Engineer: The target is a 2Fe-2S ferredoxin from Marinobacterium, from a family of small iron-sulfur proteins that carry electrons. The binder is a nanobody, numbered sequentially along the chain rather than by an antibody scheme. These are the two starting sequences.

Target: MSQNKIVACKTHEVAPGQQKIVQLDRFSVGVFNLGGEFHALLNVCPHKGAALCEGPVCGTAAQTDERDFIYCKENALVRCAWHGWEFDIKSGEFLVDPSIKAKTFPVSVEGEDVVVHL

Starting binder: QVQLQESGGGLVQAGGSLRLSCAASERIERLYNMGWFRQGPGKEREFAAAINLIFDMTYYADSVKGRFTISRDNDKNTVYLQMNSLKPDDTAVYYCAAVYLRPGVDYEELKDYAYWGQGTQVTVSS

This is the structural model for those sequences.
Amino acid sequence: MSQNKIVACKTHEVAPGQQKIVQLDRFSVGVFNLGGEFHALLNVCPHKGAALCEGPVCGTAAQTDERDFIYCKENALVRCAWHGWEFDIKSGEFLVDPSIKAKTFPVSVEGEDVVVHL
Amino acid sequence: QVQLQESGGGLVQAGGSLRLSCAASERIERLYNMGWFRQGPGKEREFAAAINLIFDMTYYADSVKGRFTISRDNDKNTVYLQMNSLKPDDTAVYYCAAVYLRPGVDYEELKDYAYWGQGTQVTVSS
């Protein structure tokens, strides 16, 4: 009980390596396309409440330059713009201290719909 | 909008303990932050402790760290402040505060909290 399914966007609206910010009920949510897999995070950084999902996605940018740009975890990260905290997009875990987590939401793909479970 | 009701204040000897309660008029899972601020005699209201209700993170002012513990009971819509090893300098009116989710909330900033209780007096005698 308690979770709502909301169609956030179509799969083609978020290119691989990109994110889209959507308002789903009372939540601002970042929907990320990681190589064809979709993930969702609350657009609030647990540190000081910055808009987390509007920061750069690491790892996806690194896939285009194999030599000097690999500073990100192979798993994709998003970096909070205010203080540079980096979170794993799949797990929500803060890179430095995994006991600190961004809020994740389950995502399913139903046909062409990206469905977020609030 | 959420209403907050504090309880548990009183007179206690130095070194003693008190537990403050803040009951919310709605489910606290719907709130973003709840916290405790305090105002001592002749002083500005200052941050004491906060809990983020989405991320389950707790925060403390340096002056209370290690002595105070903030916790939640979702079933009772209540946040608690357990205050141990109390000192005369902890004498203050303690206010519960809350805010709904929005970008840019700083847990220690008084101005970022929209809803406040009436306060409960804590007096620590030497």

How does the starting design sit?

Analyst: First, a caution: every structure and every outcome here is a computed prediction, and none of it comes from a laboratory measurement. In the model, all three binder loops touch the target. Phe55, in the second loop, nestles among the target's Val44, Cys45, Pro46, Ala102 and Lys103. Beside it, Ile54 touches Leu42 and Lys103, Met57 rests on Ile100, and Tyr59 hydrogen-bonds to the backbone of Pro46. In the third loop, Leu101 meets Phe27, Gly104 pairs backbone to backbone with Gly49, Tyr107 lies against Lys48, and Asp106 and Glu108 both form salt bridges with Lys48. In the first loop, Tyr32 covers Val44, while Arg30 sits near the target's Arg26, positive facing positive.

Engineer: The first step is a single mutation, L101E. The leucine touches the target's Phe27. Does the variant bind more or less avidly than the baseline?

Analyst: Less avidly, according to the prediction, so the baseline stays. The model gives no trustworthy placement for Glu101, so its new contacts can't be read. A likely reason is that a charged side chain is a poor partner for greasy Phe27.

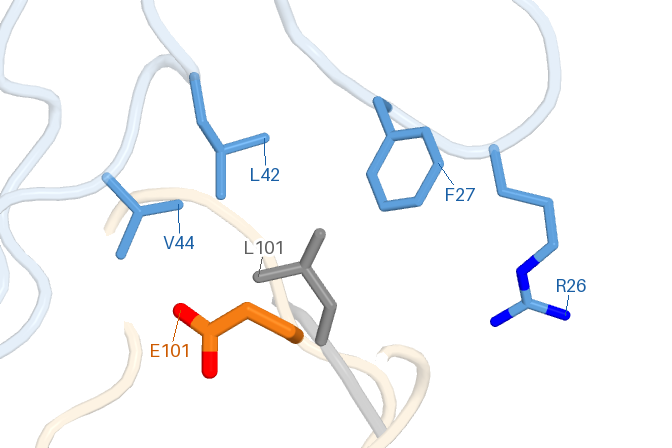
Close-up of L101E near the target's Arg26, Phe27, Leu42 and Val44, with the old side chain in gray, the new one in orange and the target's residues in blue. In every panel, a dashed line is a polar contact in that particular model; some don't hold up in repeat predictions, and the text doesn't count them.

Engineer: The next step combines F55V, M57G and D106G. Phe55 fills the Val44 to Pro46 and Ala102 to Lys103 region, Met57 covers Ile100, and Asp106 holds Lys48 through a salt bridge. What's the binding verdict?

Analyst: Strongly unfavorable: much weaker binding is predicted, and the baseline is unchanged. The variant's pose is too uncertain to show what replaces those contacts. All three mutations shorten a side chain, and one removes a charge opposite Lys48, so lost contact probably contributes. The step can't divide the blame.

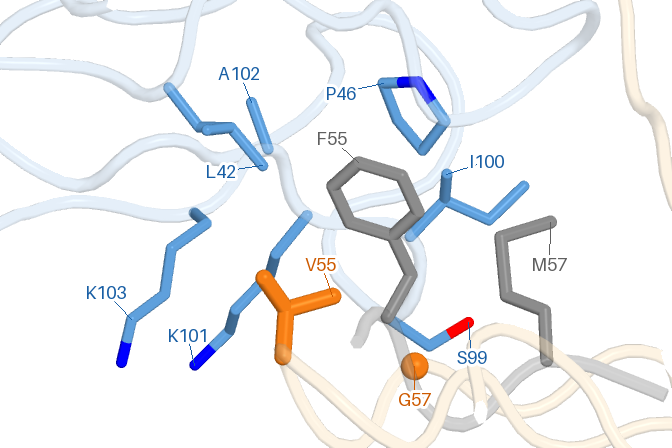
Close-up of F55V and M57G, with the target's Leu42, Pro46, Ser99, Ile100, Lys101, Ala102 and Lys103.

Engineer: Now I54V, F55Y and G104A together, on the same baseline. Ile54 touches Leu42 and Lys103, Phe55 sits in its usual cluster, and Gly104 pairs with the backbone of Gly49. Up, down or flat?

Analyst: Down, by a plain margin in the prediction, so nothing carries forward. Again there is no dependable pose to read. The added methyl at 104 may crowd a tight backbone contact, but the three mutations arrive together and that remains a guess.

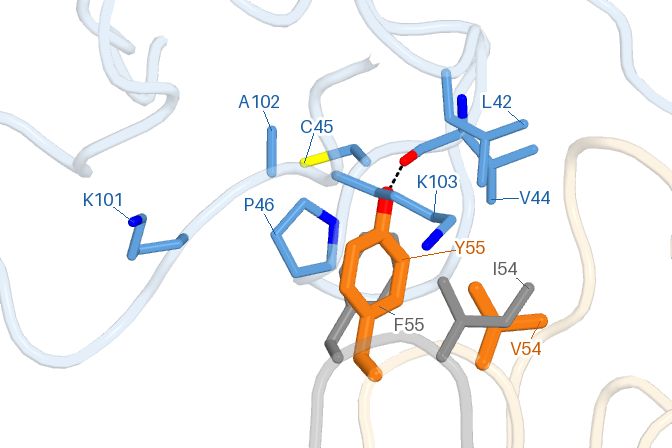
Close-up of F55Y and I54V, with the target's Leu42, Val44, Cys45, Pro46, Lys101, Ala102 and Lys103.

Engineer: This step has four mutations: Y32K, F55M, Y59F and Y107H. Tyr32 covers Val44, Phe55 fills its cluster, Tyr59 hydrogen-bonds to Pro46's backbone, and Tyr107 lies on Lys48. What's your best estimate: does this strengthen, weaken or preserve binding?

Analyst: It weakens binding severely, by this estimate, and the baseline holds. The new side chains can't be placed with confidence. Y59F does remove the hydroxyl that reaches Pro46, and Y32K adds positive charge on the side of the interface where Arg26 lies. Either could hurt, but neither is isolated.

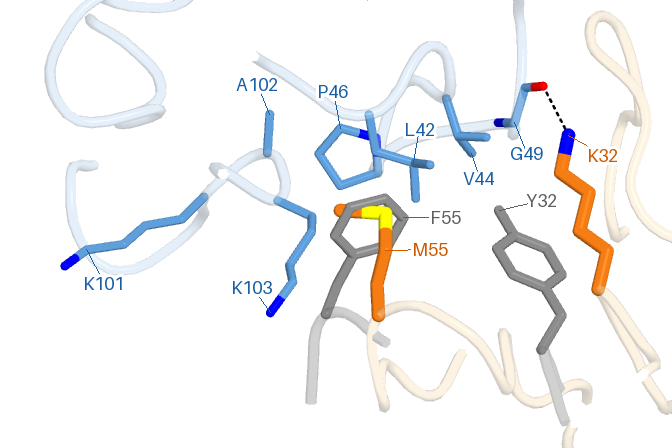
Close-up of F55M and Y32K, with the target's Leu42, Val44, Pro46, Gly49, Lys101, Ala102 and Lys103.

Engineer: A single mutation next, I54L. The isoleucine touches Leu42 and Lys103. Is the binder likely to become stickier?

Analyst: No, it is predicted to be about as sticky as before, and the baseline is kept. Leu54 still touches Lys103 but not Leu42. The modelled pose shifts too: Tyr100 gains a hydrogen bond to Arg26, while Tyr32 lets go of Val44. The two side chains are similar in size and greasiness, which probably explains the small effect.

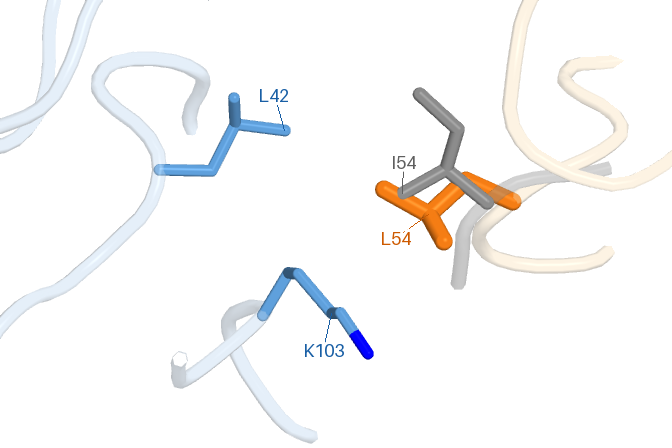
Close-up of I54L, with the target's Leu42 and Lys103.

Engineer: Another single mutation, V105Q. Val105 only grazes Lys48 and Gly49. Does the variant bind more avidly, less avidly or equally?

Analyst: Equally avidly, as far as the prediction can tell, so the baseline doesn't move. Gln105 grazes the same two residues. With so little contact at stake, swapping a greasy side chain for a polar one probably matters little.

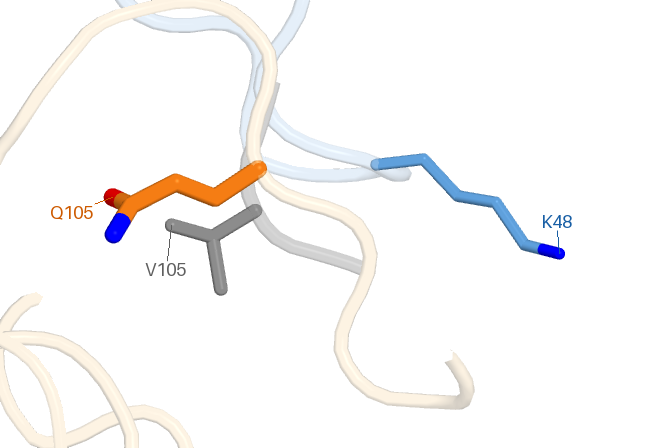
Close-up of V105Q, with the target's Lys48.

Engineer: Y32D now, on its own. The tyrosine lies against Val44. What's the verdict on binding?

Analyst: Favorable: stronger binding is predicted, and Y32D joins the baseline. Asp32 gives up Val44 and forms a salt bridge with Arg26. Opposite charges are the likely reason, since an acid suits this positive patch. There is a cost in the model, because Asp106 loses its contact and salt bridge with Lys48.

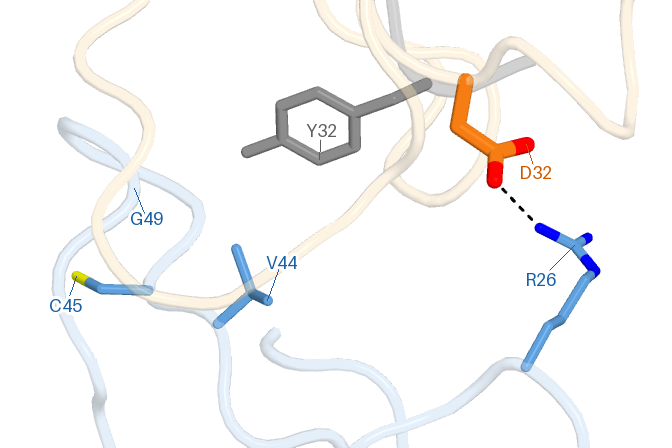
Close-up of Y32D, with the target's Arg26, Val44, Cys45 and Gly49.

Engineer: On that new baseline come M57R, L101Q, D106E and Y107F. Met57 now touches Pro46 and Ile100, Leu101 touches Phe27, Leu42 and Val44, Asp106 rests on Trp82, and Tyr107 on Lys48. Up, down or flat?

Analyst: Up, in the prediction, and all four mutations carry forward. Arg57 keeps Ile100 and adds a hydrogen bond to Pro46's backbone. Phe107 spreads over Pro46, His47, Lys48 and Gly49. Glu106 stays on Trp82, while Gln101 keeps only Val44. The longer, polar Arg57 and the broader contact of Phe107 are plausible contributors, though the gain belongs to the set.

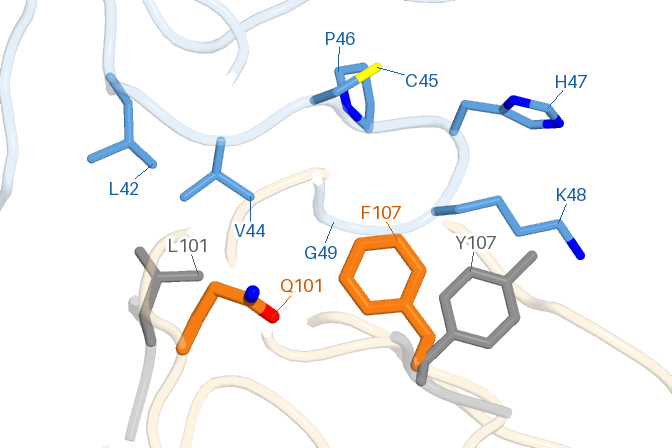
Close-up of Y107F and L101Q, with the target's Leu42, Val44, Cys45, Pro46, His47, Lys48 and Gly49.

Engineer: F55Y returns, this time alone. Phe55 still touches Val44, Cys45, Pro46, Ala102 and Lys103. Would you estimate that it strengthens, weakens or preserves binding?

Analyst: It weakens binding by a large margin, by this estimate, so Phe55 stays. The local contacts don't explain this well: Tyr55 keeps most of them and adds hydrogen bonds to the backbones of Val44 and Lys103. Elsewhere, Arg57 loses Ile100 and Phe107 loses Pro46 and His47. One inference is that the extra hydroxyl is costly in a mostly greasy site.

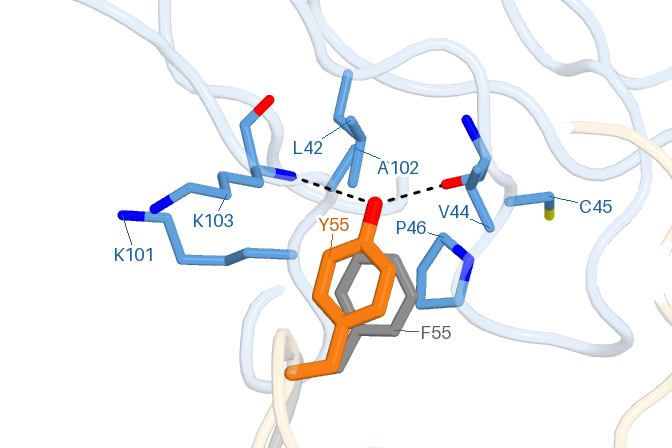
Close-up of F55Y, with the target's Leu42, Val44, Cys45, Pro46, Lys101, Ala102 and Lys103.

Engineer: Next, F55V, Q101L, R102G and E106G together. Phe55 has the contacts just described, Gln101 touches Val44, Arg102 skims Val44 and Gly49, and Glu106 rests on Trp82. Is this likely to be stickier?

Analyst: No, it is predicted to be less sticky, and the baseline stands. Val55 reaches only Pro46, and Gly106 merely brushes Lys48 and Trp82. Leu101 does better, touching Phe27, Leu42 and Val44, yet the whole still loses. The smaller side chain at 55 is a reasonable suspect, not a proven one.

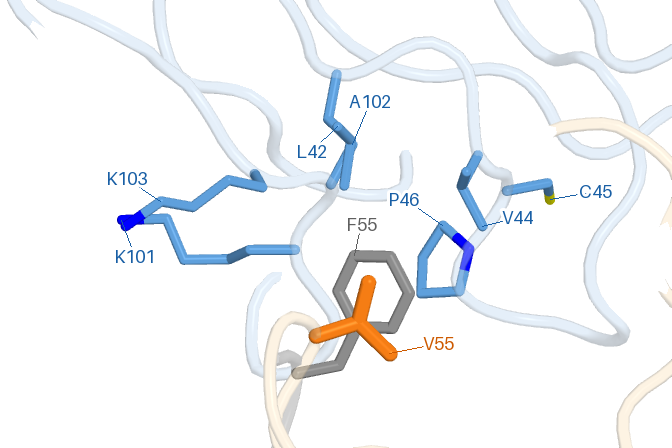
Close-up of F55V, with the target's Leu42, Val44, Cys45, Pro46, Lys101, Ala102 and Lys103.

Engineer: Now F55L, Y59Q, P103Q and F107K. Besides Phe55, this touches Tyr59, bonded to Pro46's backbone; Pro103, set against Ser28, Asn43 and Ala51; and Phe107, spread from Pro46 to Gly49. More avid or less?

Analyst: Far less avid in the prediction, and the baseline remains. No reliable pose emerges, so the replacements can't be judged by contact. F107K does put a positive charge where Lys48 lies, which probably doesn't help, but four changes are mixed here.

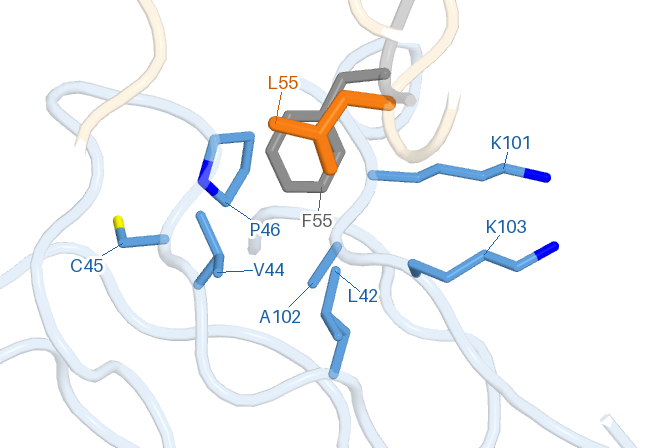
Close-up of F55L, with the target's Leu42, Val44, Cys45, Pro46, Lys101, Ala102 and Lys103.

Engineer: F55S, P103I and F107Y come next, at three of those same positions, with the same old contacts. What's the binding verdict?

Analyst: Unfavorable, with much weaker binding predicted; nothing is adopted. The new contacts are again unreadable. Serine is small and polar, so it likely can't replace Phe55's greasy ring, though the other two mutations may share the loss.

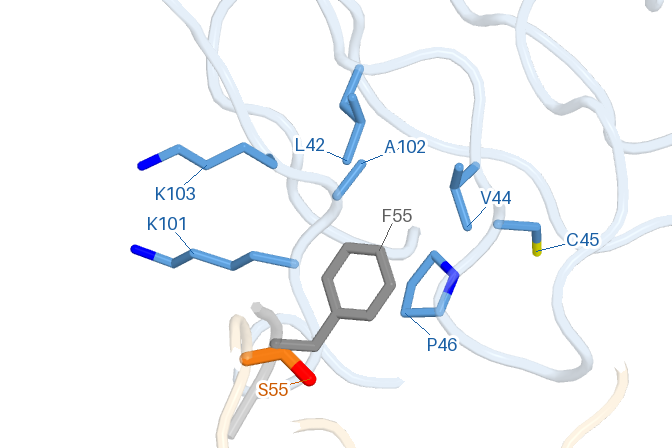
Close-up of F55S, with the variant laid onto the earlier design's pose, and the target's Leu42, Val44, Cys45, Pro46, Lys101, Ala102 and Lys103.

Engineer: This step has I54W, F55Y and R57V. Ile54 touches Leu42 and Lys103, Phe55 fills its cluster, and Arg57 bonds to Pro46's backbone and covers Ile100. Up, down or flat?

Analyst: Sharply down, by prediction, and the baseline is retained. The model doesn't settle on a believable placement. F55Y already does large predicted harm alone, so it may account for much of this. R57V also removes the group that bonds to Pro46, and the share due to I54W is unknown.

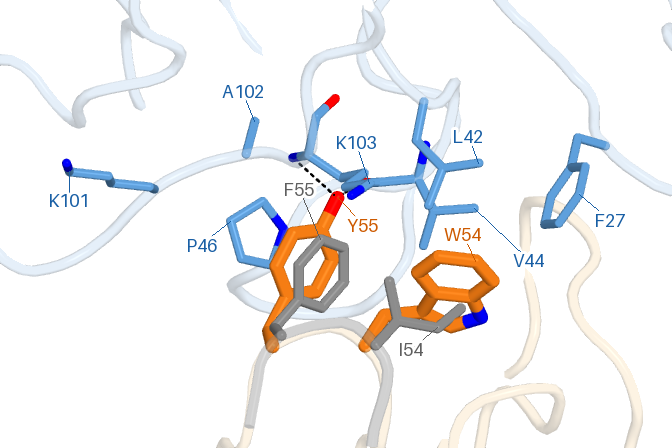
Close-up of F55Y and I54W, with the target's Phe27, Leu42, Val44, Pro46, Lys101, Ala102 and Lys103.

Engineer: N33L, L53W and L110P now. None of the three old residues has a steady contact with the target. Does the set strengthen, weaken or preserve binding?

Analyst: It strengthens binding, by this estimate, and all three join the baseline. The contacts don't explain why: the new residues don't touch the target steadily either, and Phe107 even loses Pro46, His47 and Gly49, keeping Lys48. An indirect effect within the binder is possible, but nothing here shows it.

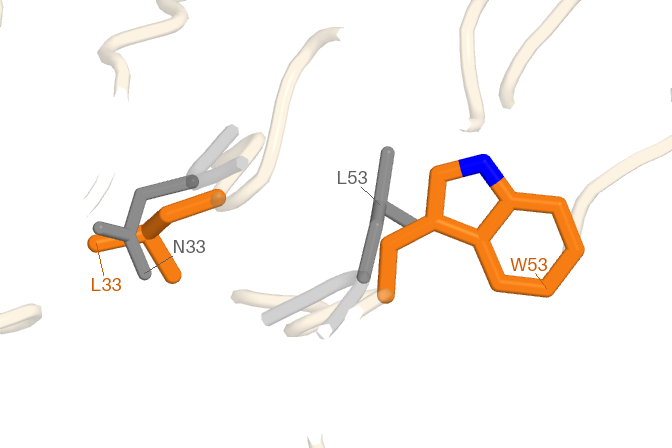
Close-up of N33L and L53W, with no target residue close enough to be drawn.

Engineer: On this updated baseline, F55W, R57Y and Q101V. Phe55 now touches Leu42 as well as its earlier partners, Arg57 keeps Pro46 and Ile100, and Gln101 touches Val44. Is the result likely stickier?

Analyst: No, it is likely much less sticky, and the baseline is unchanged. On paper the contacts look healthy. Trp55 loses only Ala102 and bonds to Lys101's backbone, Tyr57 bonds to the backbones of Ser99 and Lys101, and Val101 keeps Val44. The contacts therefore don't account for the drop. Tryptophan's bulk may fit poorly at 55, but that is only an inference.

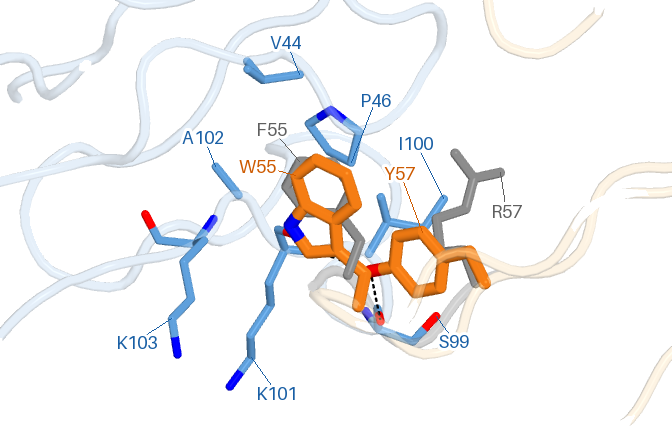
Close-up of F55W and R57Y, with the target's Val44, Pro46, Ser99, Ile100, Lys101, Ala102 and Lys103.

Engineer: R30Y, I54L and E106Y. Arg30 barely reaches Arg26, Ile54 touches Leu42 and Lys103, and Glu106 lies on Trp82. More avid, less avid or the same?

Analyst: Less avid, in the prediction, so the baseline stays put. Tyr30 does settle on Arg26, and Tyr106 bonds to Lys48. But Leu54 swaps its two partners for Phe27, and Glu108 loses its salt bridge with Lys48. Losing that charge pairing is a plausible cause, though the mutations can't be separated.

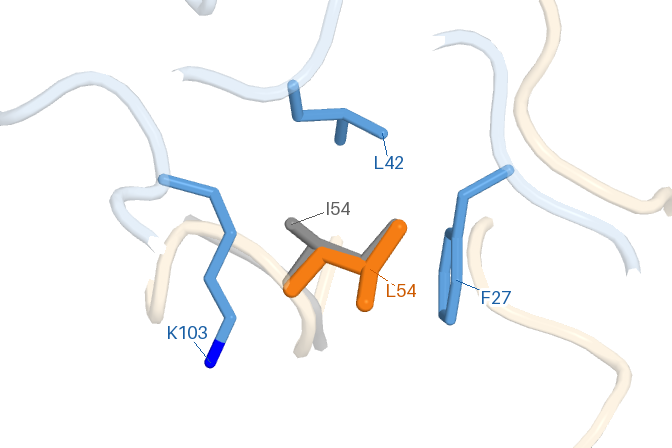
Close-up of I54L, with the target's Phe27, Leu42 and Lys103.

Engineer: That was the last step. Which design stands best?

Analyst: The baseline carrying Y32D, then M57R, L101Q, D106E and Y107F, then N33L, L53W and L110P. It is predicted to bind far better than the starting design, with moderate confidence in its modelled interface.

Final binder: QVQLQESGGGLVQAGGSLRLSCAASERIERLDLMGWFRQGPGKEREFAAAINWIFDRTYYADSVKGRFTISRDNDKNTVYLQMNSLKPDDTAVYYCAAVYQRPGVEFEEPKDYAYWGQGTQVTVSS

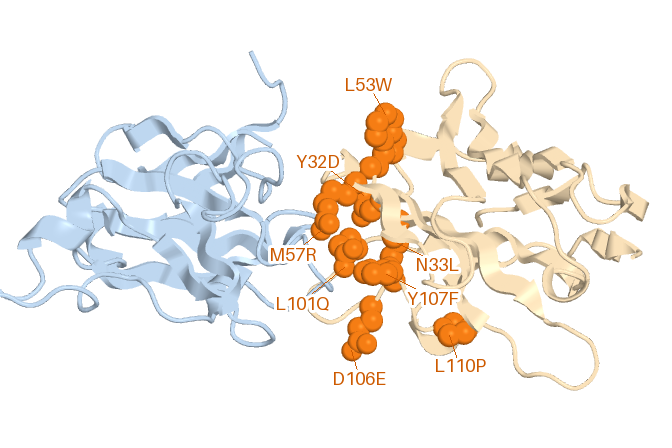
The whole final complex, with the target in pale blue, the binder in pale orange, and the side chains that differ from the start as orange spheres.

Engineer: So what does this target want from a binder?

Analyst: Above all, the predictions favor phenylalanine at 55, set among Leu42, Val44, Cys45, Pro46, Ala102 and Lys103. Tyrosine alone is costly there, and every step with valine, leucine, methionine, serine or tryptophan loses too, though always in company.

They also favor matching charge. An acid at 32 suits Arg26, which is the clearest single gain, and Glu108 pairs with Lys48. Glutamate at 106, lying on Trp82, belongs to a winning set, while the steps that put glycine or tyrosine there lose.

At 57, arginine's reach to Pro46 and Ile100 comes with a gain, and glycine, valine and tyrosine appear only in losing sets. Tyr59, bonded to Pro46's backbone, and Pro103 are best left alone on present evidence, as is Gly104 beside Gly49. Phenylalanine at 107 looks better than histidine or lysine, but its advantage over tyrosine is never isolated.

Some positions are forgiving. Ile54 accepts leucine alone, and 105 accepts glutamine. At 101, glutamine sits in a winning set, but glutamate loses by itself, so a negative charge is the thing to avoid there. Finally, residues away from the target can matter: the gain from 33, 53 and 110 is predicted without any contact to explain it.